Minibinder mutations at a site on aspartate 1-decarboxylase

The starting design is an 83-residue minibinder that lays its second and third helices, with adjoining loops, across a patch of strands and loops on aspartate 1-decarboxylase. Every structure and binding outcome described here is computed rather than measured.

Target sequence: MRNLLRSKIHRAYITSTDADYIGSIIIDRELMDRADLWDYEKVLICDVTNGNRWETYVLPGDRGSGRVSVQGAGARLCDVGDCVIILSFDVSDRPVDPKMILVDRNNRFVEYLEGVPVEEPVH

Starting binder: SSEELRKKLRAKLEEAKAGASPDSKFVKGLFKRYDVAEPVNYDHLWFLSNVVKEHLKLHPEDPDKKAYQKILADIEALMKEAQ

The two are predicted to dock like this:
């Protein structure tokens, strides 16, 4: 069994923090659906802006809102406007085809990122 | 135009910075969203208005509340121009 990347949201922007609420990360439902993230799924948050990393679980925000809200203890590790990478892993004995997405500055889905190089003539 | 809106929004963000504490993390966070030369349209303004609204809701004791209430009103006025 191996831990394999299953889902990735690349370079989203944190829209709010609330250290006083029950810990989670709220993510726009559209992004969750595109990245195949499920309610309560464990994610690793990598803050590109400050280098901090933490784990939490995901809950959905309103579809199309662009919301990426960090709640609870994780809110002490980041600030509004930080750029983050959100990762989920699968425990599998077989290769996984990950759903990796790029978002724009409004946290809108832009495109899927390739997990495997496009085949081209080499040399 | 998108460039005209970007200039107006930048001016309003500078006003918010001047009215807020020099070390405001929230104002710095708003500028992180605007230090790039990207188009400003209704959708971007709407997104930012929600960021400010949620901050005001979650942090009612923020000492810079009045500066953020003003930037929210300014963003909402720009949204009307963008429609």
């Amino acid at each position: 069994m191996r831990n394999l990347l299953r889902s990735k949201i690349h370079r989203a922007y944190i829209t709010s923090t609330d250290a006083d609420y029950i810990g989670s990360i709220i993510i726009d439902r559209e992004l969750m659906d595109r990245a195949d993230l499920w309610d309560y799924e464990k994610v690793l948050i990598c803050d590109v802006t400050n280098g901090n990393r933490w784990e939490t679980y995901v809950l959905p925000g309103d579809r199309g809102s662009g919301r990426v809200s960090v709640q609870g203890a994780g809110a002490r590790l980041c600030d509004v406007g930080d750029c983050v990478i959100i990762l989920s892993f699968d425990v599998s004995d077989r290769p996984v085809d990950p759903k990796m997405i790029l978002v724009d500055r409004n946290n809108r889905f832009v495109e899927y990122l390739e997990g495997v190089p496009v085949e081209e003539p080499v040399h | 135009s998108s460039e005209e809106l970007r200039k107006k929004l930048r001016a309003k963000l500078e006003e918010a910075k001047a009215g807020a504490s020099p070390d405001s993390k929230f104002v710095k966070g708003l500028f992180k969203r605007y230090d790039v030369a990207e188009p400003v349209n209704y959708d971007h303004l709407w997104f930012l208005s929600n960021v400010v609204k949620e901050h005001l809701k979650l942090h009612p004791e923020d000492p810079d509340k009045k500066a953020y209430q003003k930037i929210l009103a300014d963003i909402e006025a720009l949204m009307k121009e963008a429609q």

Target residues are labelled as such, and all others belong to the binder. Helix 2 runs along target D79 to D82 and reaches target Y13. Helix 3 extends from target R108 past S65 to D18, and both helices meet the target loop carrying R105 and N106. Each design is built on the baseline, meaning the best design so far, and compared with it.

The first design is F26L+D43E. F26 rests on target V80, and D43 forms a salt bridge with target R108. After these mutations, the binder is predicted to bind tighter. L26 has no lasting contact, E43 keeps the bridge, and F47 gains target N107. The longer acid may reach the arginine more easily, though neither mutation is tested alone. Both enter the baseline.

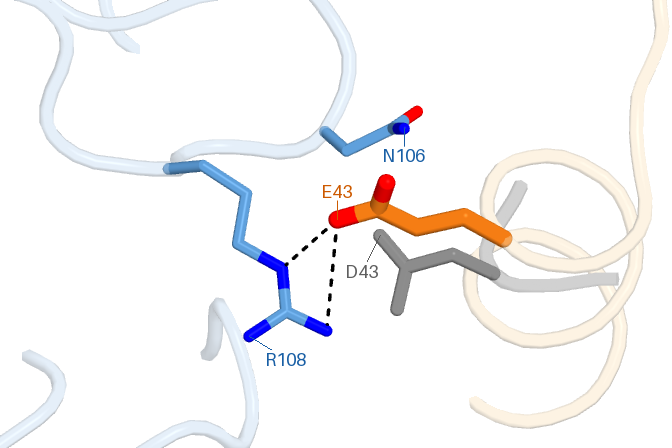
D43E near target N106 and R108, with the old side chain gray, the new one orange and target residues blue. These views use one predicted model apiece and draw its polar contacts as dashes; some don't hold up in repeat predictions, and the text doesn't count them.

In K32T+V51L, the original lysine lies against target G81 and pairs with target D82, while the valine touches target T15. This variant is expected to bind far more weakly than the baseline. It has no reliable placement on the target. Threonine cannot make the salt bridge, and leucine may crowd the space that valine fills.

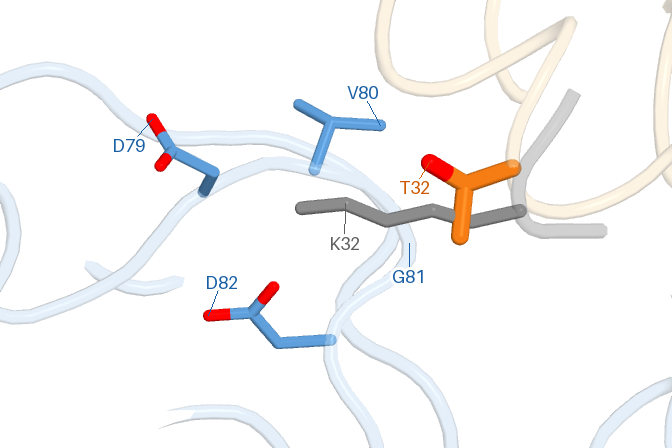
K32T beside target D79 to D82.

E38Q+H44M changes two residues that lean on target R105. E38, in a loop, also pairs with its charge, and H44, in helix 3, hydrogen-bonds to target N106. In predicted binding, the mutations make the binder far inferior to the baseline. Q38 keeps the packing without the salt bridge, and M44 only grazes target N106. P39 loses its backbone hydrogen bond to target R105. New contacts from R33 and V36 to this target loop apparently cannot repay the polar losses.

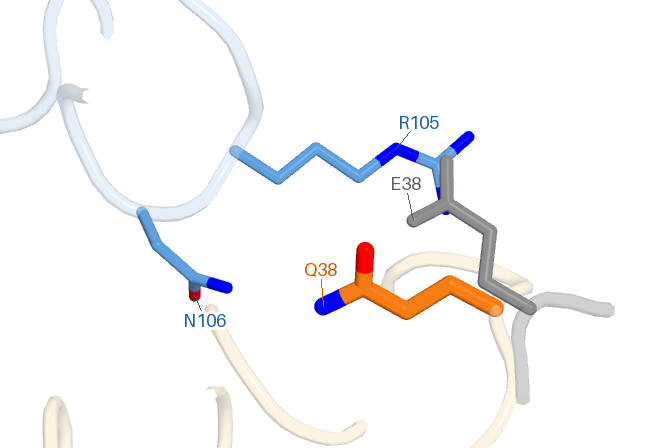
E38Q beside target R105 and N106.

R33S+F47V alters both helices. R33 lies against target Y13 and R105 and hydrogen-bonds to the latter's backbone, while F47 covers target T15, G66, N106 and N107. With this pair, the binder is predicted to bind much less avidly. No dependable binding geometry emerges, plausibly because two smaller side chains leave the middle of the interface underfilled.

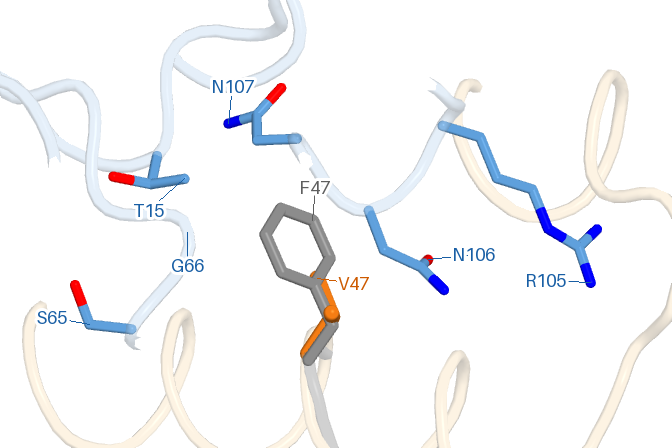
F47V, overlaid on the earlier design's pose, among target T15, G66, N106 and N107.

G29T+R33L replaces the same arginine along with a helix 2 glycine that just brushes target V80 and G81. Predicted target engagement is greatly reduced relative to the baseline. The binder's position is uncertain, so contacts offer no explanation. One possibility is that a branched side chain does not fit at position 29.

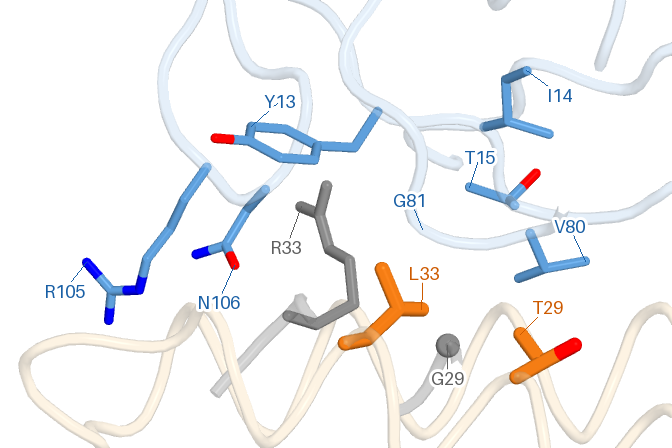
G29T+R33L near target Y13, V80, G81 and R105.

G29M+F47Y changes that glycine and the phenylalanine seated between target T15 and N106. If these mutations are made, binding is expected to be much poorer. The model again cannot place the binder with confidence. Methionine may obstruct the close approach of helix 2, and the tyrosine hydroxyl may lack room or a partner.

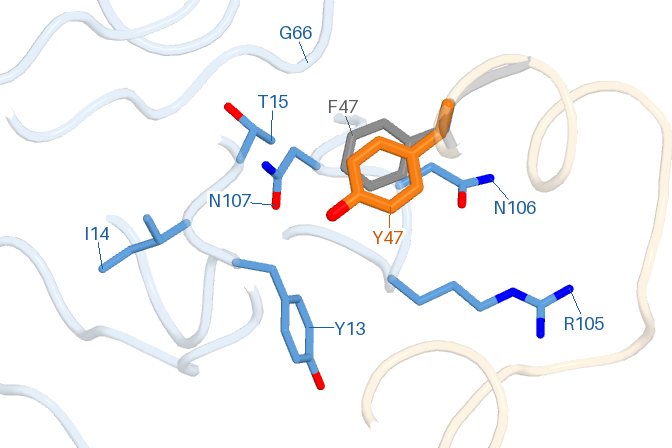
F47Y, overlaid on the earlier design's pose, near target T15, G66 and N106.

In H44L+N50H, the original histidine contacts target R105 and N106, and N50 skims target S65. After these helix 3 mutations, the binder is predicted to bind far more loosely. No clear docking results. Leucine cannot supply the histidine's hydrogen bond, which may matter, although the added bulk at position 50 could also contribute.

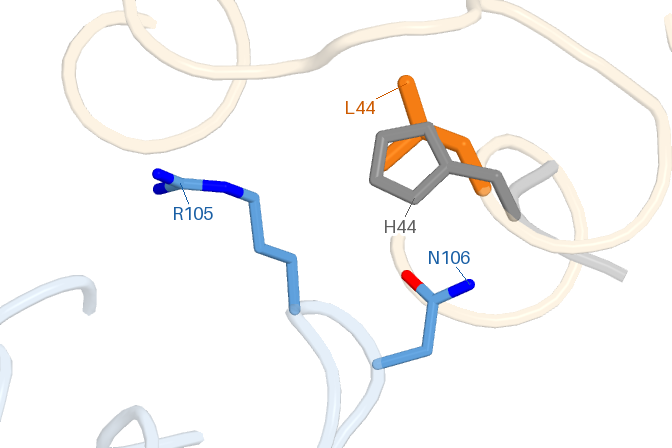
H44L beside target R105 and N106.

K25N+E43A changes two salt-bridging residues, K25 opposite target D79 and E43 opposite target R108. Binding is expected to be much weaker than with the baseline. N25 hydrogen-bonds to target D79, A43 scarcely reaches target N106, and W46 comes off target S65. The two charge pairs probably help hold down the edges of the interface.

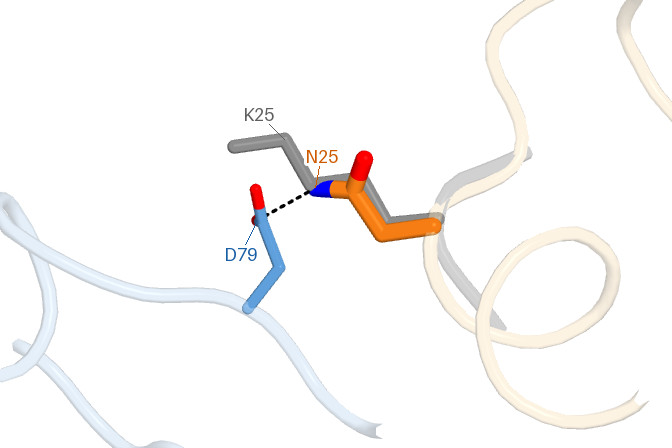
K25N opposite target D79.

E38D+H44F returns to the acid paired with target R105 and the histidine bonded to target N106. The predicted result is a far inferior binder. Each new side chain makes only glancing contact with its partner, and the E43 salt bridge disappears. V36 takes over from P39 in hydrogen-bonding to target R105. Aspartate may be too short here, and phenylalanine offers a ring without histidine's polar nitrogens.

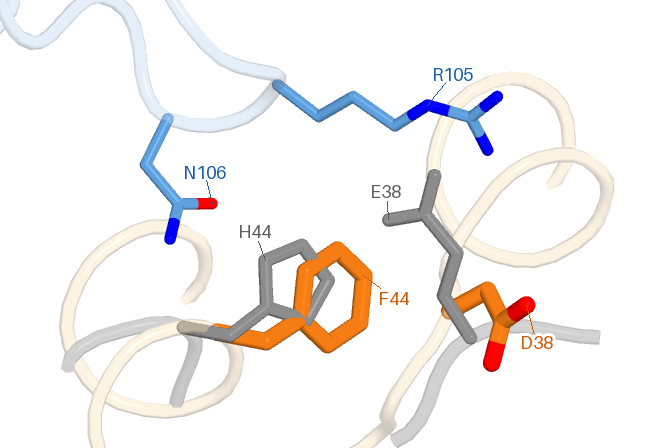
E38D+H44F beside target R105 and N106.

R33Y+F47L replaces the arginine on target Y13 and R105 and the phenylalanine over target T15, G66, N106 and N107. With these mutations, the binder is expected to bind about as before, and the baseline stays unchanged. Y33 lies against target Y13 and G81 and hydrogen-bonds to the backbone of target Y13 and I14. V36 also gains target Y13, while L47 retains only target G66 and N106. Gains around position 33 may offset thinner packing at 47.

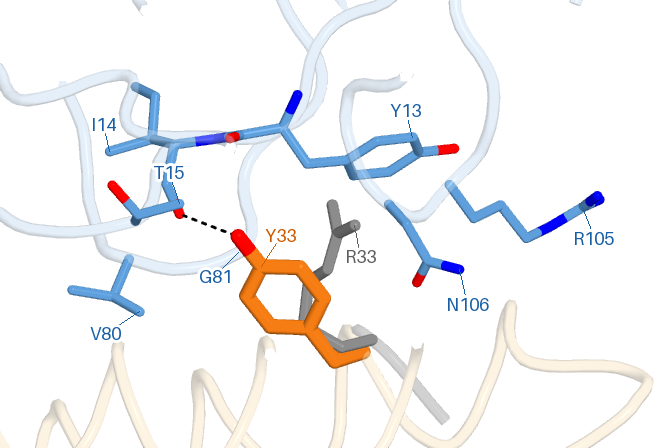
R33Y among target Y13, I14, G81 and R105.

R33E+E38Q changes two partners of target R105, one bonded to its backbone and one paired with its charge. Predicted engagement is reduced relative to the baseline. E33 now makes a salt bridge and a backbone hydrogen bond with target R105, Q38 still rests on it, and H44 adds a hydrogen bond to it. These contacts seemingly do not make up for losing the E38 bridge and the packing on target Y13.

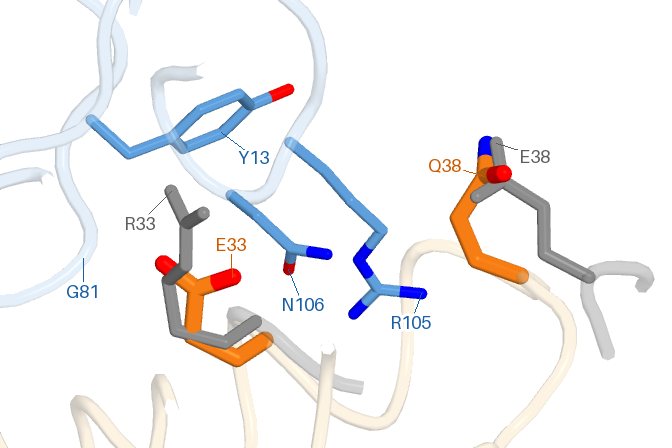
R33E+E38Q near target Y13, G81, R105 and N106.

H44Q+E54S alters the histidine at target N106 and a glutamate that hydrogen-bonds to target S16 and pairs with target R67. If both changes are made, binding is expected to be far poorer. The predicted complex is unreliable. Serine lacks glutamate's reach and charge, and glutamine may not reproduce histidine's geometry, so helix 3 could lose two anchors.

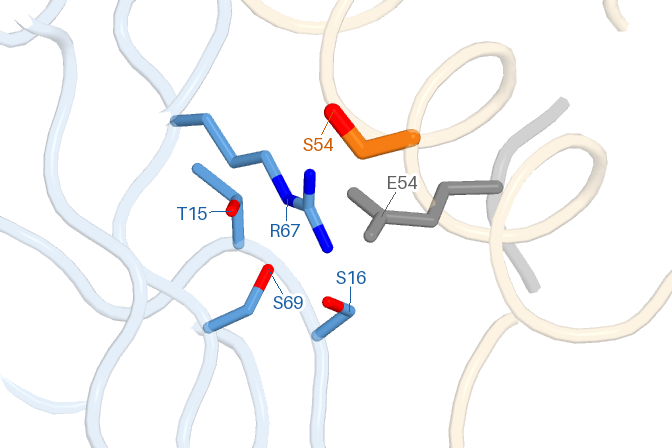
E54S near target T15, S16, R67 and S69.

In W46S+L58Y, the tryptophan starts out against target S65 and the leucine against target D18. After the mutations, the binder is predicted to bind more loosely. S46 makes no stable contact, and Y58 instead leans on target R67 and hydrogen-bonds to it. E43 loses its bridge and F47 loses target G66, suggesting that helix 3 is less well seated.

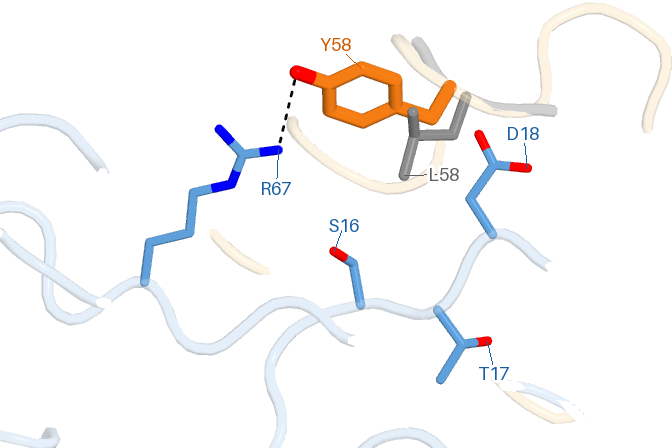
L58Y near target S16, T17, D18 and R67.

K32H+R33S changes neighbours in helix 2, the lysine at target G81 and D82 and the arginine at target Y13 and R105. This variant is expected to bind much more weakly. It finds no convincing orientation, perhaps because mostly neutral histidine replaces a charge partner while serine covers little surface.

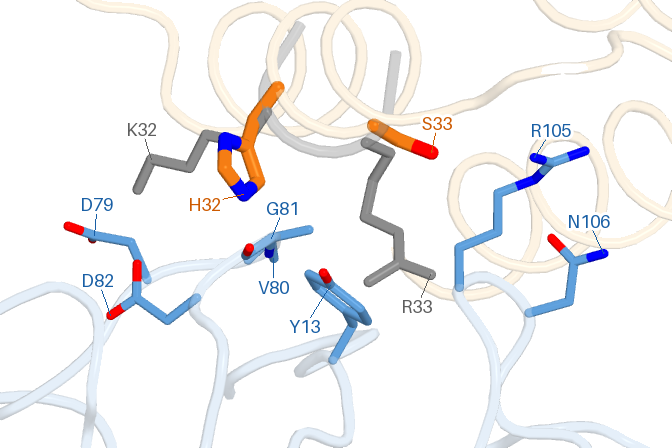
K32H+R33S near target Y13, G81, D82 and R105.

K32M+E54D involves the residues bridging to target D82 and R67, respectively. In modelled binding, it leaves the binder far inferior to the baseline. M32 only brushes target T49 and G81, and D54 hardly reaches target S16 and R67, although H44 gains a hydrogen bond to target R105. The likely cost is the loss of both bridges, one through charge and the other through length.

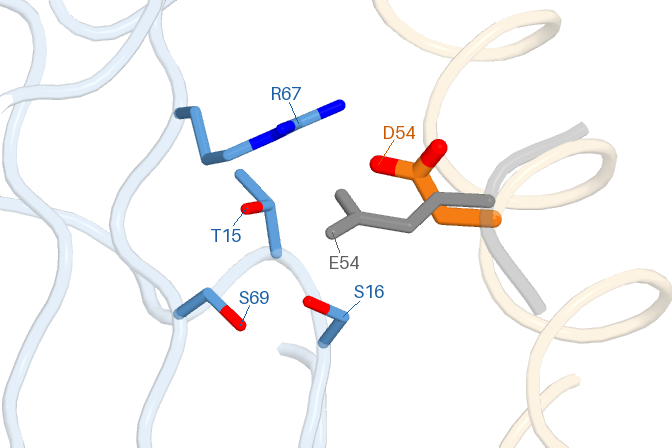
E54D near target T15, S16, R67 and S69.

R33L+P63K replaces the arginine on target Y13 and R105 and a loop proline with no regular target contact. With these mutations, the binder is predicted to bind more avidly. L33 nestles against target Y13 and G81. V36 now touches target Y13 and R105 and takes over P39's backbone hydrogen bond, while H44 stops leaning on target R105. K63 stays off the target, so nonpolar packing around L33 is the likelier cause, though the mutations are not separated. Both enter the baseline, and the result casts suspicion on G29T in the earlier G29T+R33L design.

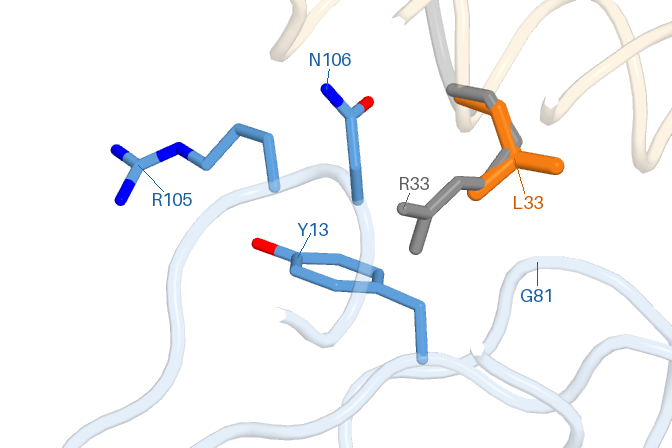
R33L among target Y13, G81, R105 and N106.

K32Y+H59L changes the lysine paired with target D82 and a loop histidine that hydrogen-bonds to the backbone of target T17 and touches target D18. If these mutations are made, binding is expected to be much poorer than with the new baseline. Y32 keeps only target G81, L59 has no persistent contact, and V36 loses its packing on target R105. Removing two polar anchors probably explains the decline.

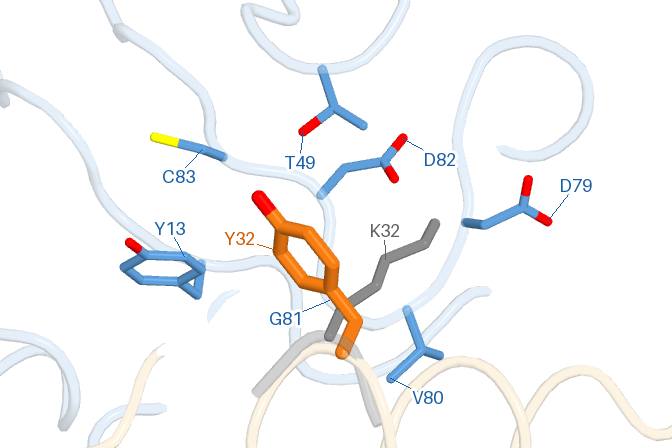
K32Y near target T49, G81 and D82.

The best design overall is F26L+R33L+D43E+P63K. It is predicted to bind far better than the starting design, with a confidently modelled interface.

Final binder: SSEELRKKLRAKLEEAKAGASPDSKLVKGLFKLYDVAEPVNYEHLWFLSNVVKEHLKLHPEDKDKKAYQKILADIEALMKEAQ

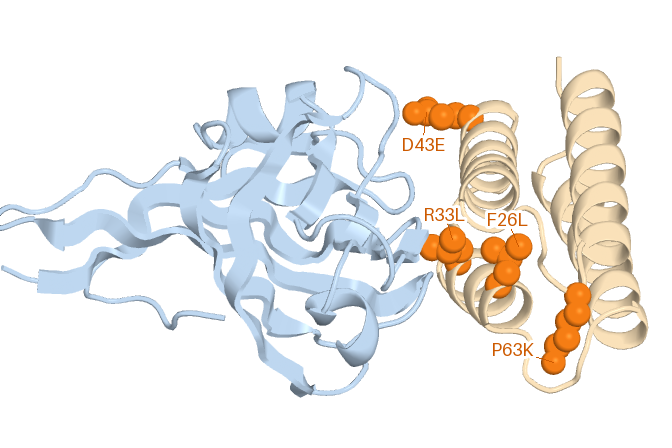
The final complex, with the target pale blue, the binder pale orange and side chains that differ from the start as orange spheres.

The predictions favor a well-packed centre surrounded by matched charges. In the centre, they favor leucine at 33, with V36, against target Y13, and phenylalanine at 47 between target T15 and N106, flanked by W46 and V51. Tyrosine at 33 with leucine at 47 appears tolerated. Around these, they favor lysines at 25 and 32 for target D79 and D82, glutamates at 43 and 54 for target R108 and R67, and hydrogen-bonding histidines at 44 and 59 for target N106 and T17.

Because the mutations come in pairs, these preferences for single positions remain inferences. Within that limit, the predictions argue against neutralizing or shortening the salt-bridging residues, replacing E38 or H44, enlarging G29, and putting small side chains at 33, 46 or 47.